The binder covers a patch of a bacterial toxin YdaT domain-containing protein from Enterobacterales, where helices and neighbouring loops present a mixture of aromatic, aliphatic and charged side chains. The binder is a helical miniprotein of 91 residues that meets this surface mainly through its first helix. All structures and outcomes here are computer predictions, not measurements.

Target sequence: MEIKHEHLRDALRGWATELTQRTVTAEITRAYFALDLNRPHLERIEQADGTVDFDAWRNNKQRIFRWLDSDTERARQKIRLLQPAILAALPAELRARLVAGTSISYLAIRALKEHQDVVAAALLNASRVDFERECDEAERSLRELRQAYSALH

Starting binder: SDEDAERAEELKEFTMLYLQRVKRALAAGLKKNPDNEEIKQAARDYAKAYPVLKSKVKAAHKAGDLDALKALLTDAMKWHESVKEFVKARQ

Predicted starting complex, target first:
């Protein structure tokens, strides 16, 4: 399941409110190099000898948050490439909420489709067995959506 | 100067980042070994040391003392490496 750009944006904005954009940048950059990513381009902040490149830190912050806040397809592509580092850097609680929120979008679309199938079965005079099967599937889909929603709220 | 004030803010913020990394390393160690008394004691030591270190960072920042801030950053980096090895050895 792919994580939508808007969900990543909301998660990172929430995390940056708790910390700072610069702190979030440092954690994402550390994960980026730990995963040996090379796209999109980020500069190394923490050197092997323990020194910190404060200019790289500032540059990476500007890049990440400019891409995150932009609606262009180019910026969205940069964030998609960065997604493994973002997920690795996020605190486990925020990562779990982000994944659960993505699941809600999928489960909501599925629940709509399953209820449409019930309506179709009724309108087309489906057999009693077929109608009850569609009802059971729709009820299960709604239950799964409710469970995912409760995990967020 | 304005450059010195900016550098002091950068040093303070990165030092606080390393203190957070120490906390996370101890928390990860406790999650994996919740009954390990040595890791529990290290976590209690962190809780006692953290407000003292945070106060020292704030005071050095307010004074614009770049040398003190650099020393605090170096100490936090060393503490983080020490805790990582400490937790790893007790897996």
């Amino acid at each position: 399941m792919e994580i939508k750009h808007e969900h990543l944006r909301d998660a990172l904005r929430g995390w940056a409110t708790e910390l700072t954009q610069r702190t979030v940048t440092a954690e994402i950059t550390r994960a980026y190099f730990a995963l040996d990513l090379n796209r999109p381009h980020l500069e190394r902040i923490e050197q092997a000898d323990g020194t910190v490149d404060f200019d790289a830190w500032r540059n990476n912050k500007q890049r990440i948050f400019r891409w995150l806040d932009s609606d262009t397809e180019r910026a969205r592509q940069k964030i998609r490439l960065l997604q493994p580092a973002i997920l690795a850097a996020l605190p486990a609680e925020l990562r779990a909420r982000l994944v659960a929120g993505t699941s809600i979008s999928y489960l909501a679309i599925r629940a709509l489709k399953e209820h449409q199938d019930v309506v179709a079965a009724a309108l087309l005079n489906a057999s009693r067995v077929d109608f009850e099967r569609e009802c059971d599937e729709a009820e299960r889909s709604l239950r799964e959506l409710r469970q995912a929603y409760s995990a967020l709220h | 100067s304005d450059e010195d004030a900016e550098r002091a803010e950068e040093l303070k913020e990165f030092t606080m980042l390393y203190l957070q990394r120490v906390k996370r390393a101890l928390a990860a160690g406790l999650k994996k070994n919740p009954d390990n008394e040595e890791i529990k004691q290290a976590a209690r030591d962190y809780a006692k040391a953290y407000p003292v270190l945070k106060s020292k960072v704030k005071a050095a920042h307010k004074a614009g003392d770049l040398d003190a801030l650099k020393a605090l950053l170096t100490d936090a980096m060393k503490w983080h490496e020490s805790v990582k090895e400490f937790v790893k050895a007790r897996q």

Each variant carries one mutation in the binder and is compared with the running best, which is initially the starting design.

Q: What does Glu6Leu, near the beginning of the binder's first helix, do to the complex?

A: The modelled interaction stays about the same, and the running best is unchanged. Glu6 forms a salt bridge with the target's Arg58, whereas leucine only grazes that arginine. Binder Glu13 also loses contact with target Thr20. Neither loss seems to cost much.

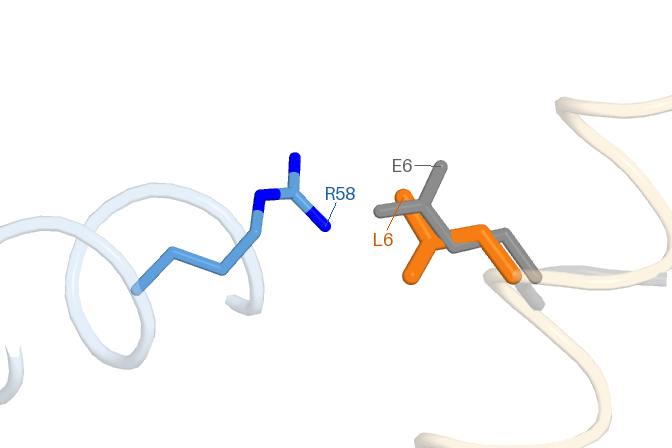
Glu6Leu beside the target's Arg58, with the old side chain in gray, the new one in orange and target residues in blue. Each close-up shows one of several predicted models, with close polar atoms joined by dashes; the discussion ignores those that don't recur across predictions.

Q: How does Arg7Met, one position along, compare?

A: It scores below the running best in the model and is set aside. Arg7 rests against the target's Phe54, but methionine finds no lasting partner, and binder Glu13 again leaves target Thr20. Arginine can lie along an aromatic ring, and here a purely hydrophobic chain apparently cannot take over that role.

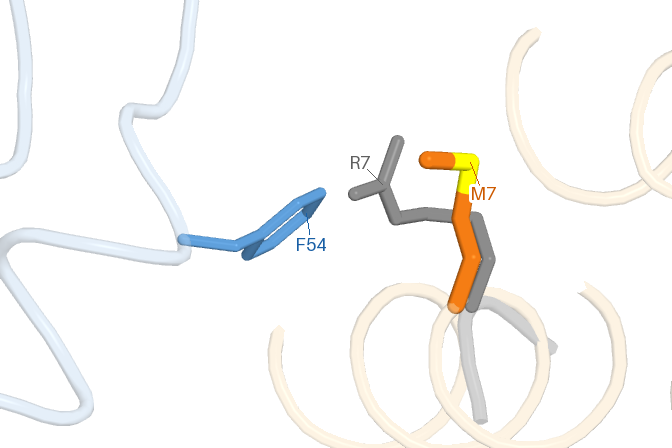
Arg7Met with the target's Phe54.

Q: What happens with Phe14Gln, in the middle of the first helix?

A: The modelled interaction gets much weaker, so Phe14 stays. Its ring sits among the target's Ala26, Ile45, Glu46, Val52, Phe54 and Trp57, a largely hydrophobic pocket. With glutamine the model cannot place the binder reliably. A smaller, polar side chain is probably a poor filling for this pocket.

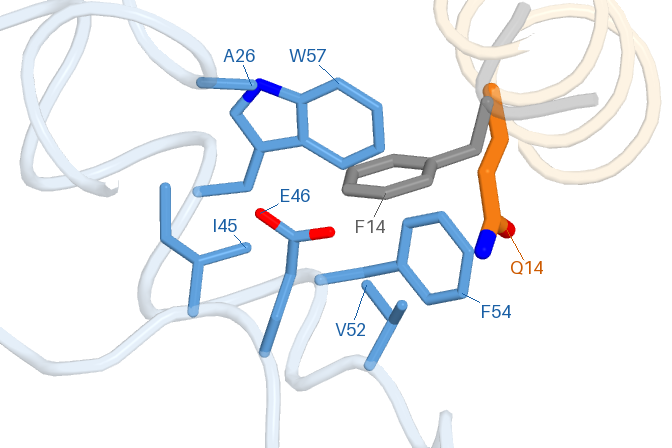
Phe14Gln among the target's Ala26, Ile45, Glu46, Val52, Phe54 and Trp57.

Q: What is the effect of Glu13Trp, also in the first helix?

A: It is predicted to destabilize the complex severely and is dropped. Glu13 forms a salt bridge with the target's Arg22, hydrogen-bonds to Thr20 and touches Trp57. Tryptophan lies against the same residues without those polar bonds, and binder Glu10 loses its own bridge to Arg22. Binder Tyr18 gains packing with target Glu46, but added bulk does not appear to replace the charge pairing.

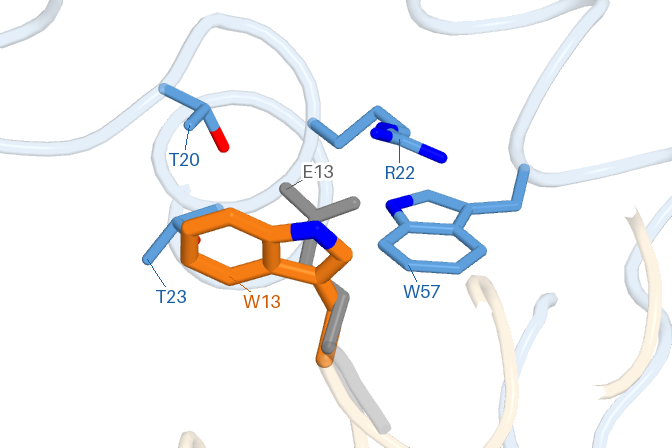
Glu13Trp near the target's Thr20, Arg22, Thr23 and Trp57.

Q: How does Glu10Asn, a helical turn earlier, fare?

A: This variant is expected to be a stronger binder and becomes the running best. Glu10 forms salt bridges with the target's Arg22 and Arg58 and leans on Phe54 and Trp57. Asparagine hydrogen-bonds to Arg22 and still touches Phe54.

Other contacts shift too. Binder Leu17 moves from target Glu27 to Thr23, and binder Tyr18 gains a hydrogen bond to target Arg30, while the binder's Arg7 and Glu13 let go of Phe54 and Thr20, respectively. A shorter, neutral polar side chain may let the helix settle more comfortably, outweighing the lost salt bridges.

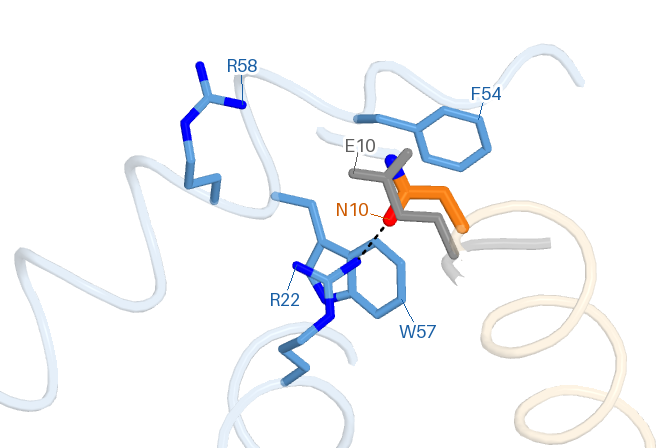
Glu10Asn with the target's Arg22, Phe54, Trp57 and Arg58.

Q: With Asn10 in place, what does Glu13Leu do?

A: The variant scores far below the running best in the model, and Glu13 is retained. Leucine gives up the salt bridge to the target's Arg22 and only brushes Trp57. Binder Glu6 picks up a bridge to Arg22, while Leu17 and Tyr18 lose their recently gained contacts. Together with the tryptophan result, this suggests that Arg22 needs its acidic partner at position 13 specifically.

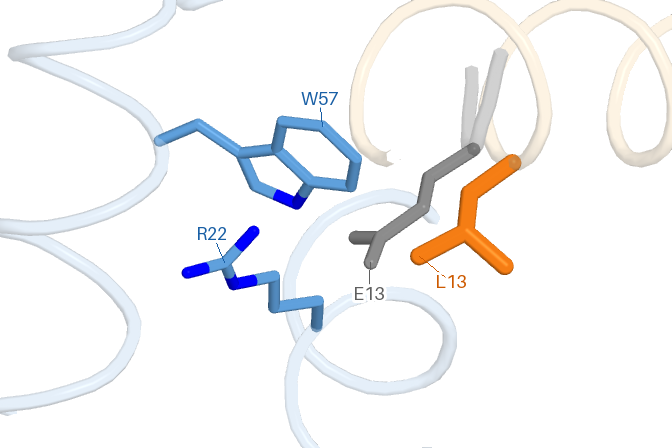
Glu13Leu beside the target's Arg22 and Trp57.

Q: What follows from Arg24Tyr, farther along the first helix?

A: The modelled interaction gets weaker, and the mutation is not kept. Arg24 pairs with the target's Glu27, whereas tyrosine makes only glancing contact with Leu19. Binder Gln20 also reaches Leu19, and binder Tyr18 loses its bond to target Arg30. Removing a positive charge beside Glu27 is the likeliest cause.

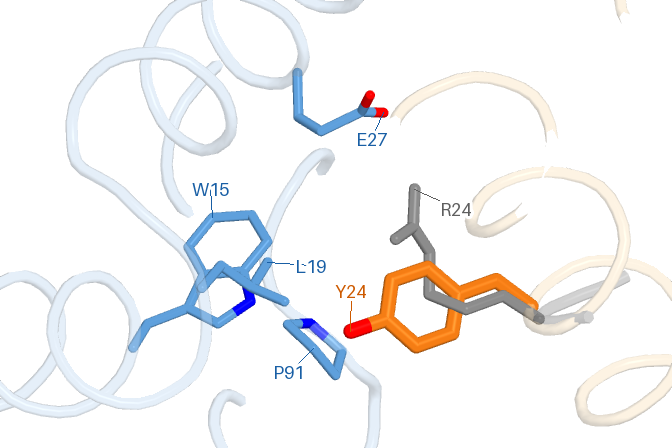
Arg24Tyr with the target's Trp15, Leu19, Glu27 and Pro91.

Q: How does the binder respond to Asn10Trp?

A: It is expected to be a much weaker binder, so Asn10 remains. Tryptophan spreads across the target's Arg22, Phe54, Trp57 and Arg58, but the hydrogen bond to Arg22 disappears. Binder Arg7 returns to Phe54, and binder Leu17 slips from target Thr23 back to Glu27. The large ring may undo the seating that asparagine allows.

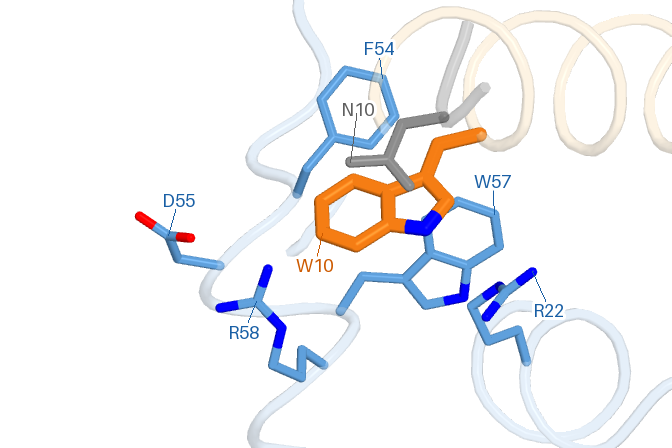
Asn10Trp among the target's Arg22, Phe54, Asp55, Trp57 and Arg58.

Q: And how does it respond to Asn10Phe?

A: This mutation is predicted to destabilize the complex greatly and is discarded. Phenylalanine lies against the target's Val52, Phe54 and Trp57, with no hydrogen bond to Arg22, which now pairs with binder Glu9. The binder's Glu6 and Arg7 meet Phe54 while Leu11 leaves it, and Leu17 and Tyr18 lose their contacts with target Thr23 and Arg30. Again, a ring here seems to disturb the helix's fit.

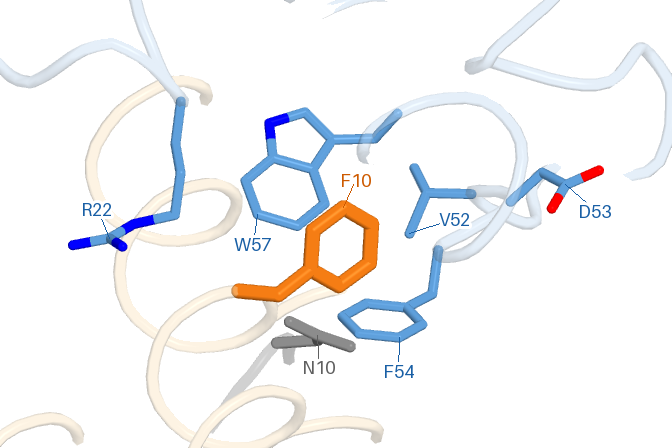
Asn10Phe near the target's Arg22, Val52, Asp53, Phe54 and Trp57.

Q: What does Arg21Lys, in the first helix, change?

A: The modelled interaction gets far weaker, and Arg21 stays. The arginine bridges the target's Glu27 and Glu46 and lies against Arg30 despite their like charges. With lysine, the predicted binding arrangement is too uncertain to interpret. The positive charge is preserved, so arginine's longer reach and broad guanidinium group are probably what allow it to serve both glutamates.

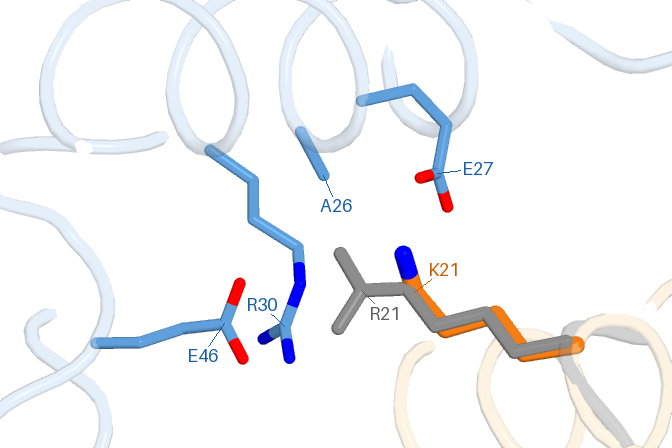
Arg21Lys laid onto the earlier design's pose, with the target's Ala26, Glu27, Arg30 and Glu46.

Q: What is the result of Phe14Leu?

A: The variant scores far below the running best in the model and is rejected. Phe14 occupies the pocket formed by the target's Ala26, Ile45, Glu46, Val52 and Trp57. With leucine, as with glutamine, no dependable complex emerges. Hydrophobicity alone seems insufficient, and the pocket probably needs the size and flat shape of a ring.

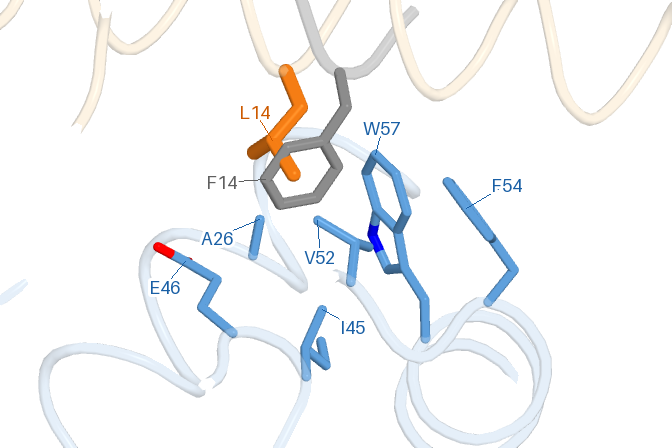
Phe14Leu among the target's Ala26, Ile45, Glu46, Val52, Phe54 and Trp57.

Q: Where does Asn10Met stand against the running best?

A: It is expected to be a weaker binder and is not adopted. Methionine touches the target's Arg22, Phe54 and Trp57 but forms no hydrogen bond to the arginine. Binder Arg7 regains Phe54, and binder Leu17 adds contact with target Glu27. The penalty is smaller than for the rings, perhaps because a flexible chain is easier to accommodate. Every larger, nonpolar replacement tried here trails asparagine.

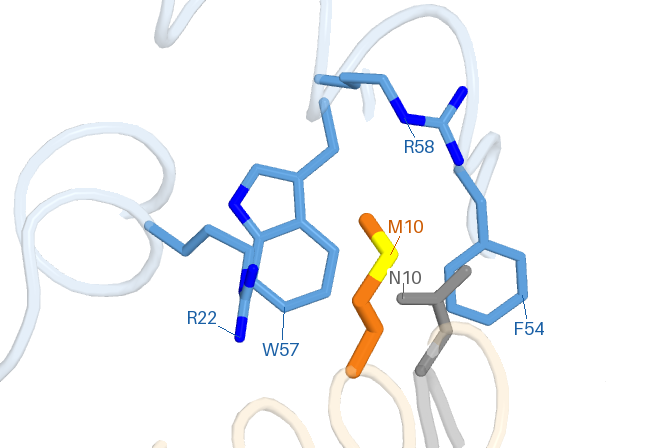
Asn10Met with the target's Arg22, Phe54, Trp57 and Arg58.

Q: What does Met77Phe, in the binder's third helix, do?

A: It is predicted to stabilize the complex, and the variant with both Asn10 and Phe77 becomes the running best. Met77 touches Gly50 in a target loop, and phenylalanine extends that contact to Asp49. Binder Tyr18 trades its hydrogen bonds with target Arg30 and Glu46 for one to the Gly50 backbone. Glycine leaves the backbone exposed, so it plausibly suits a flat ring, and the new Tyr18 bond may help as well.

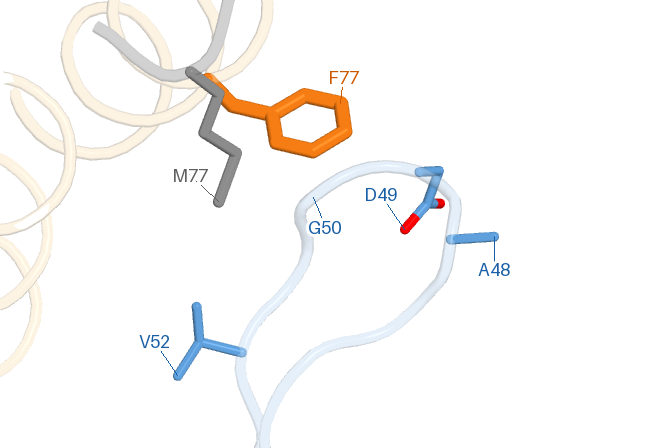
Met77Phe beside the target's Ala48, Asp49, Gly50 and Val52.

Q: What happens when Phe77Leu is made at the same position?

A: The modelled interaction gets much weaker, so Phe77 is retained. Leucine still meets the target's Gly50 but no longer reaches Asp49, and binder Tyr18 swings from the Gly50 backbone back to Glu46. This resembles the arrangement with methionine and supports the idea that a ring covers this loop better than an aliphatic chain.

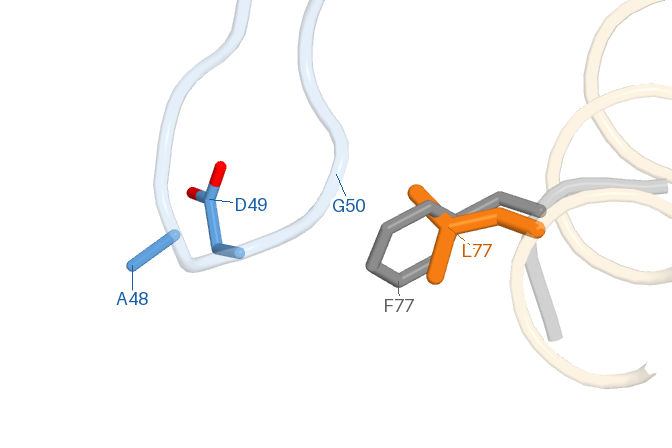
Phe77Leu beside the target's Ala48, Asp49 and Gly50.

Q: How does Phe14Tyr compare?

A: It scores about level with the running best in the model, and Phe14 stays. Tyrosine keeps the pocket contacts, touches the target's Phe54 and adds a hydrogen bond to Glu46, which binder Tyr18 now also leans against. These additions bring no clear predicted gain. Set beside glutamine and leucine, the result points to the aromatic ring as the essential feature.

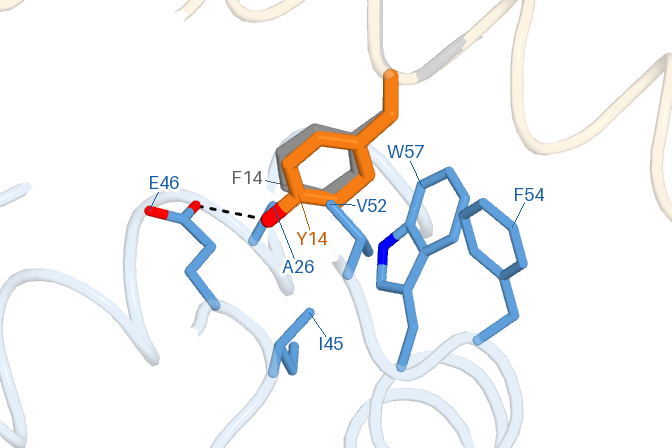
Phe14Tyr among the target's Ala26, Ile45, Glu46, Val52, Phe54 and Trp57.

Q: What is the effect of Leu11Val, in the first helix?

A: The mutation is predicted to destabilize the complex and is left behind. Both side chains touch the target's Phe54, so the local contacts do not explain the difference. Binder Tyr18 does lose its bond to the target's Gly50 backbone. Valine, being shorter and less favourable in a helix, may subtly shift the binder.

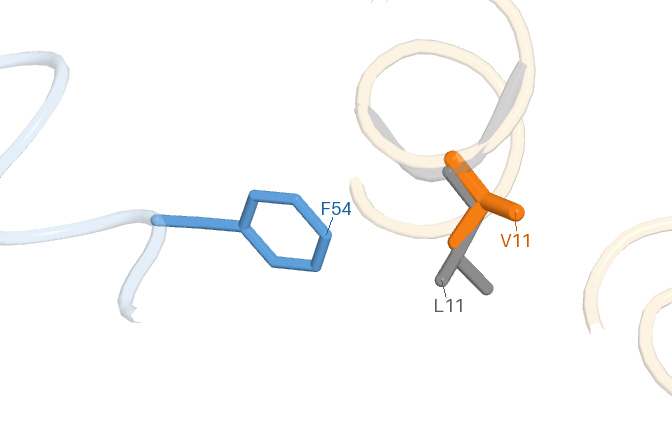
Leu11Val with the target's Phe54.

Q: What does Glu6Lys, a charge reversal, do?

A: The modelled interaction is essentially unchanged, and the running best keeps Glu6. The salt bridge to the target's Arg58 disappears, and lysine forms no persistent contact. Leucine was similarly neutral here, so that bridge probably contributes little, perhaps because water competes for it.

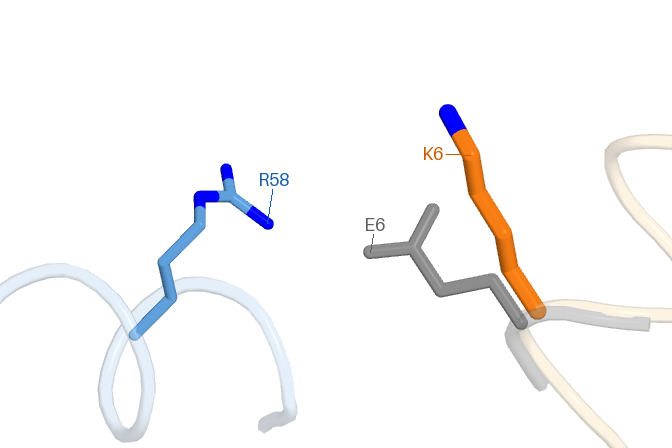
Glu6Lys beside the target's Arg58.

Q: How does Leu17Val, in the first helix, fare?

A: It is expected to bind about as well as the running best, which keeps Leu17. Leucine rests on the target's Thr23 and Glu27, and valine on Thr23 and Ala26. Binder Arg21 adds packing against Glu27, and binder Arg24 gains a hydrogen bond to the backbone of target Ala89. The surface seems to accept either hydrophobic shape.

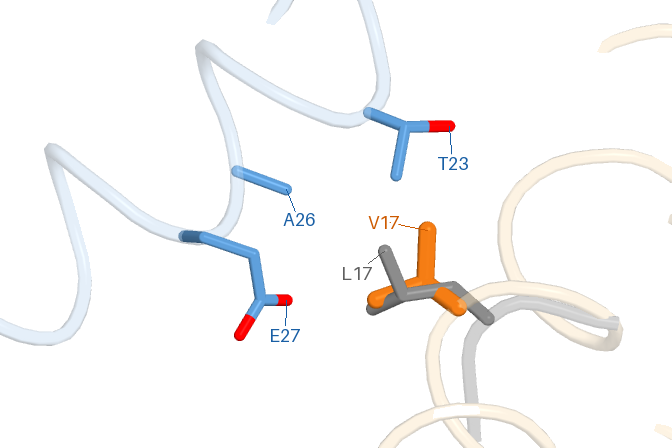
Leu17Val with the target's Thr23, Ala26 and Glu27.

The best design overall carries Glu10Asn and Met77Phe. It is expected to be a far stronger binder than the starting design, and its interface is predicted with confidence.

Final binder: SDEDAERAENLKEFTMLYLQRVKRALAAGLKKNPDNEEIKQAARDYAKAYPVLKSKVKAAHKAGDLDALKALLTDAFKWHESVKEFVKARQ

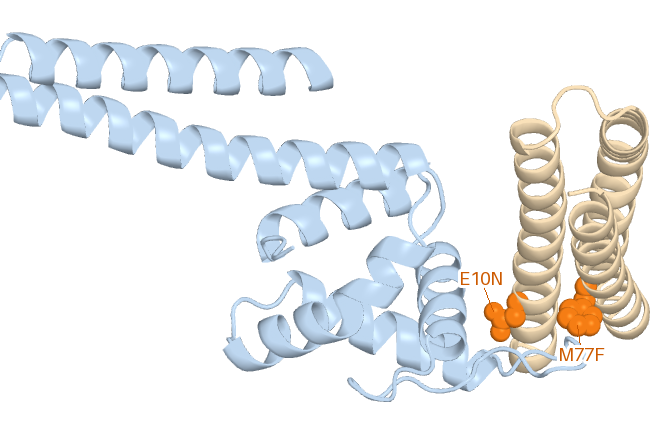
The whole final complex, with the target in pale blue, the binder in pale orange and the side chains that differ from the start as orange spheres.

For this target, the predictions favor an aromatic anchor flanked by well-placed polar partners. Binder position 14 needs phenylalanine or tyrosine in the pocket lined by the target's Ala26, Ile45, Glu46, Val52 and Trp57. On one side, binder Glu13 and a small, neutral Asn10 engage target Arg22, while binder Leu11 rests on Phe54. On the other, binder Arg21 spans target Glu27 and Glu46, supported by binder Arg24 at Glu27. The target's Asp49 and Gly50 are best covered by phenylalanine at binder position 77, with binder Tyr18 bonding to the loop backbone. Position 6 tolerates changes of charge, and position 17 accepts leucine or valine.

The predictions disfavor non-aromatic residues at 14, aliphatic ones at 77, bulky hydrophobic ones at 10 and 13, lysine at 21, tyrosine at 24 and valine at 11. Methionine at 7 also lowers predicted binding in the starting design. Extra contacts or salt bridges do not by themselves improve the modelled interaction, which seems to depend more on each side chain having the size and polarity that its part of the surface requires.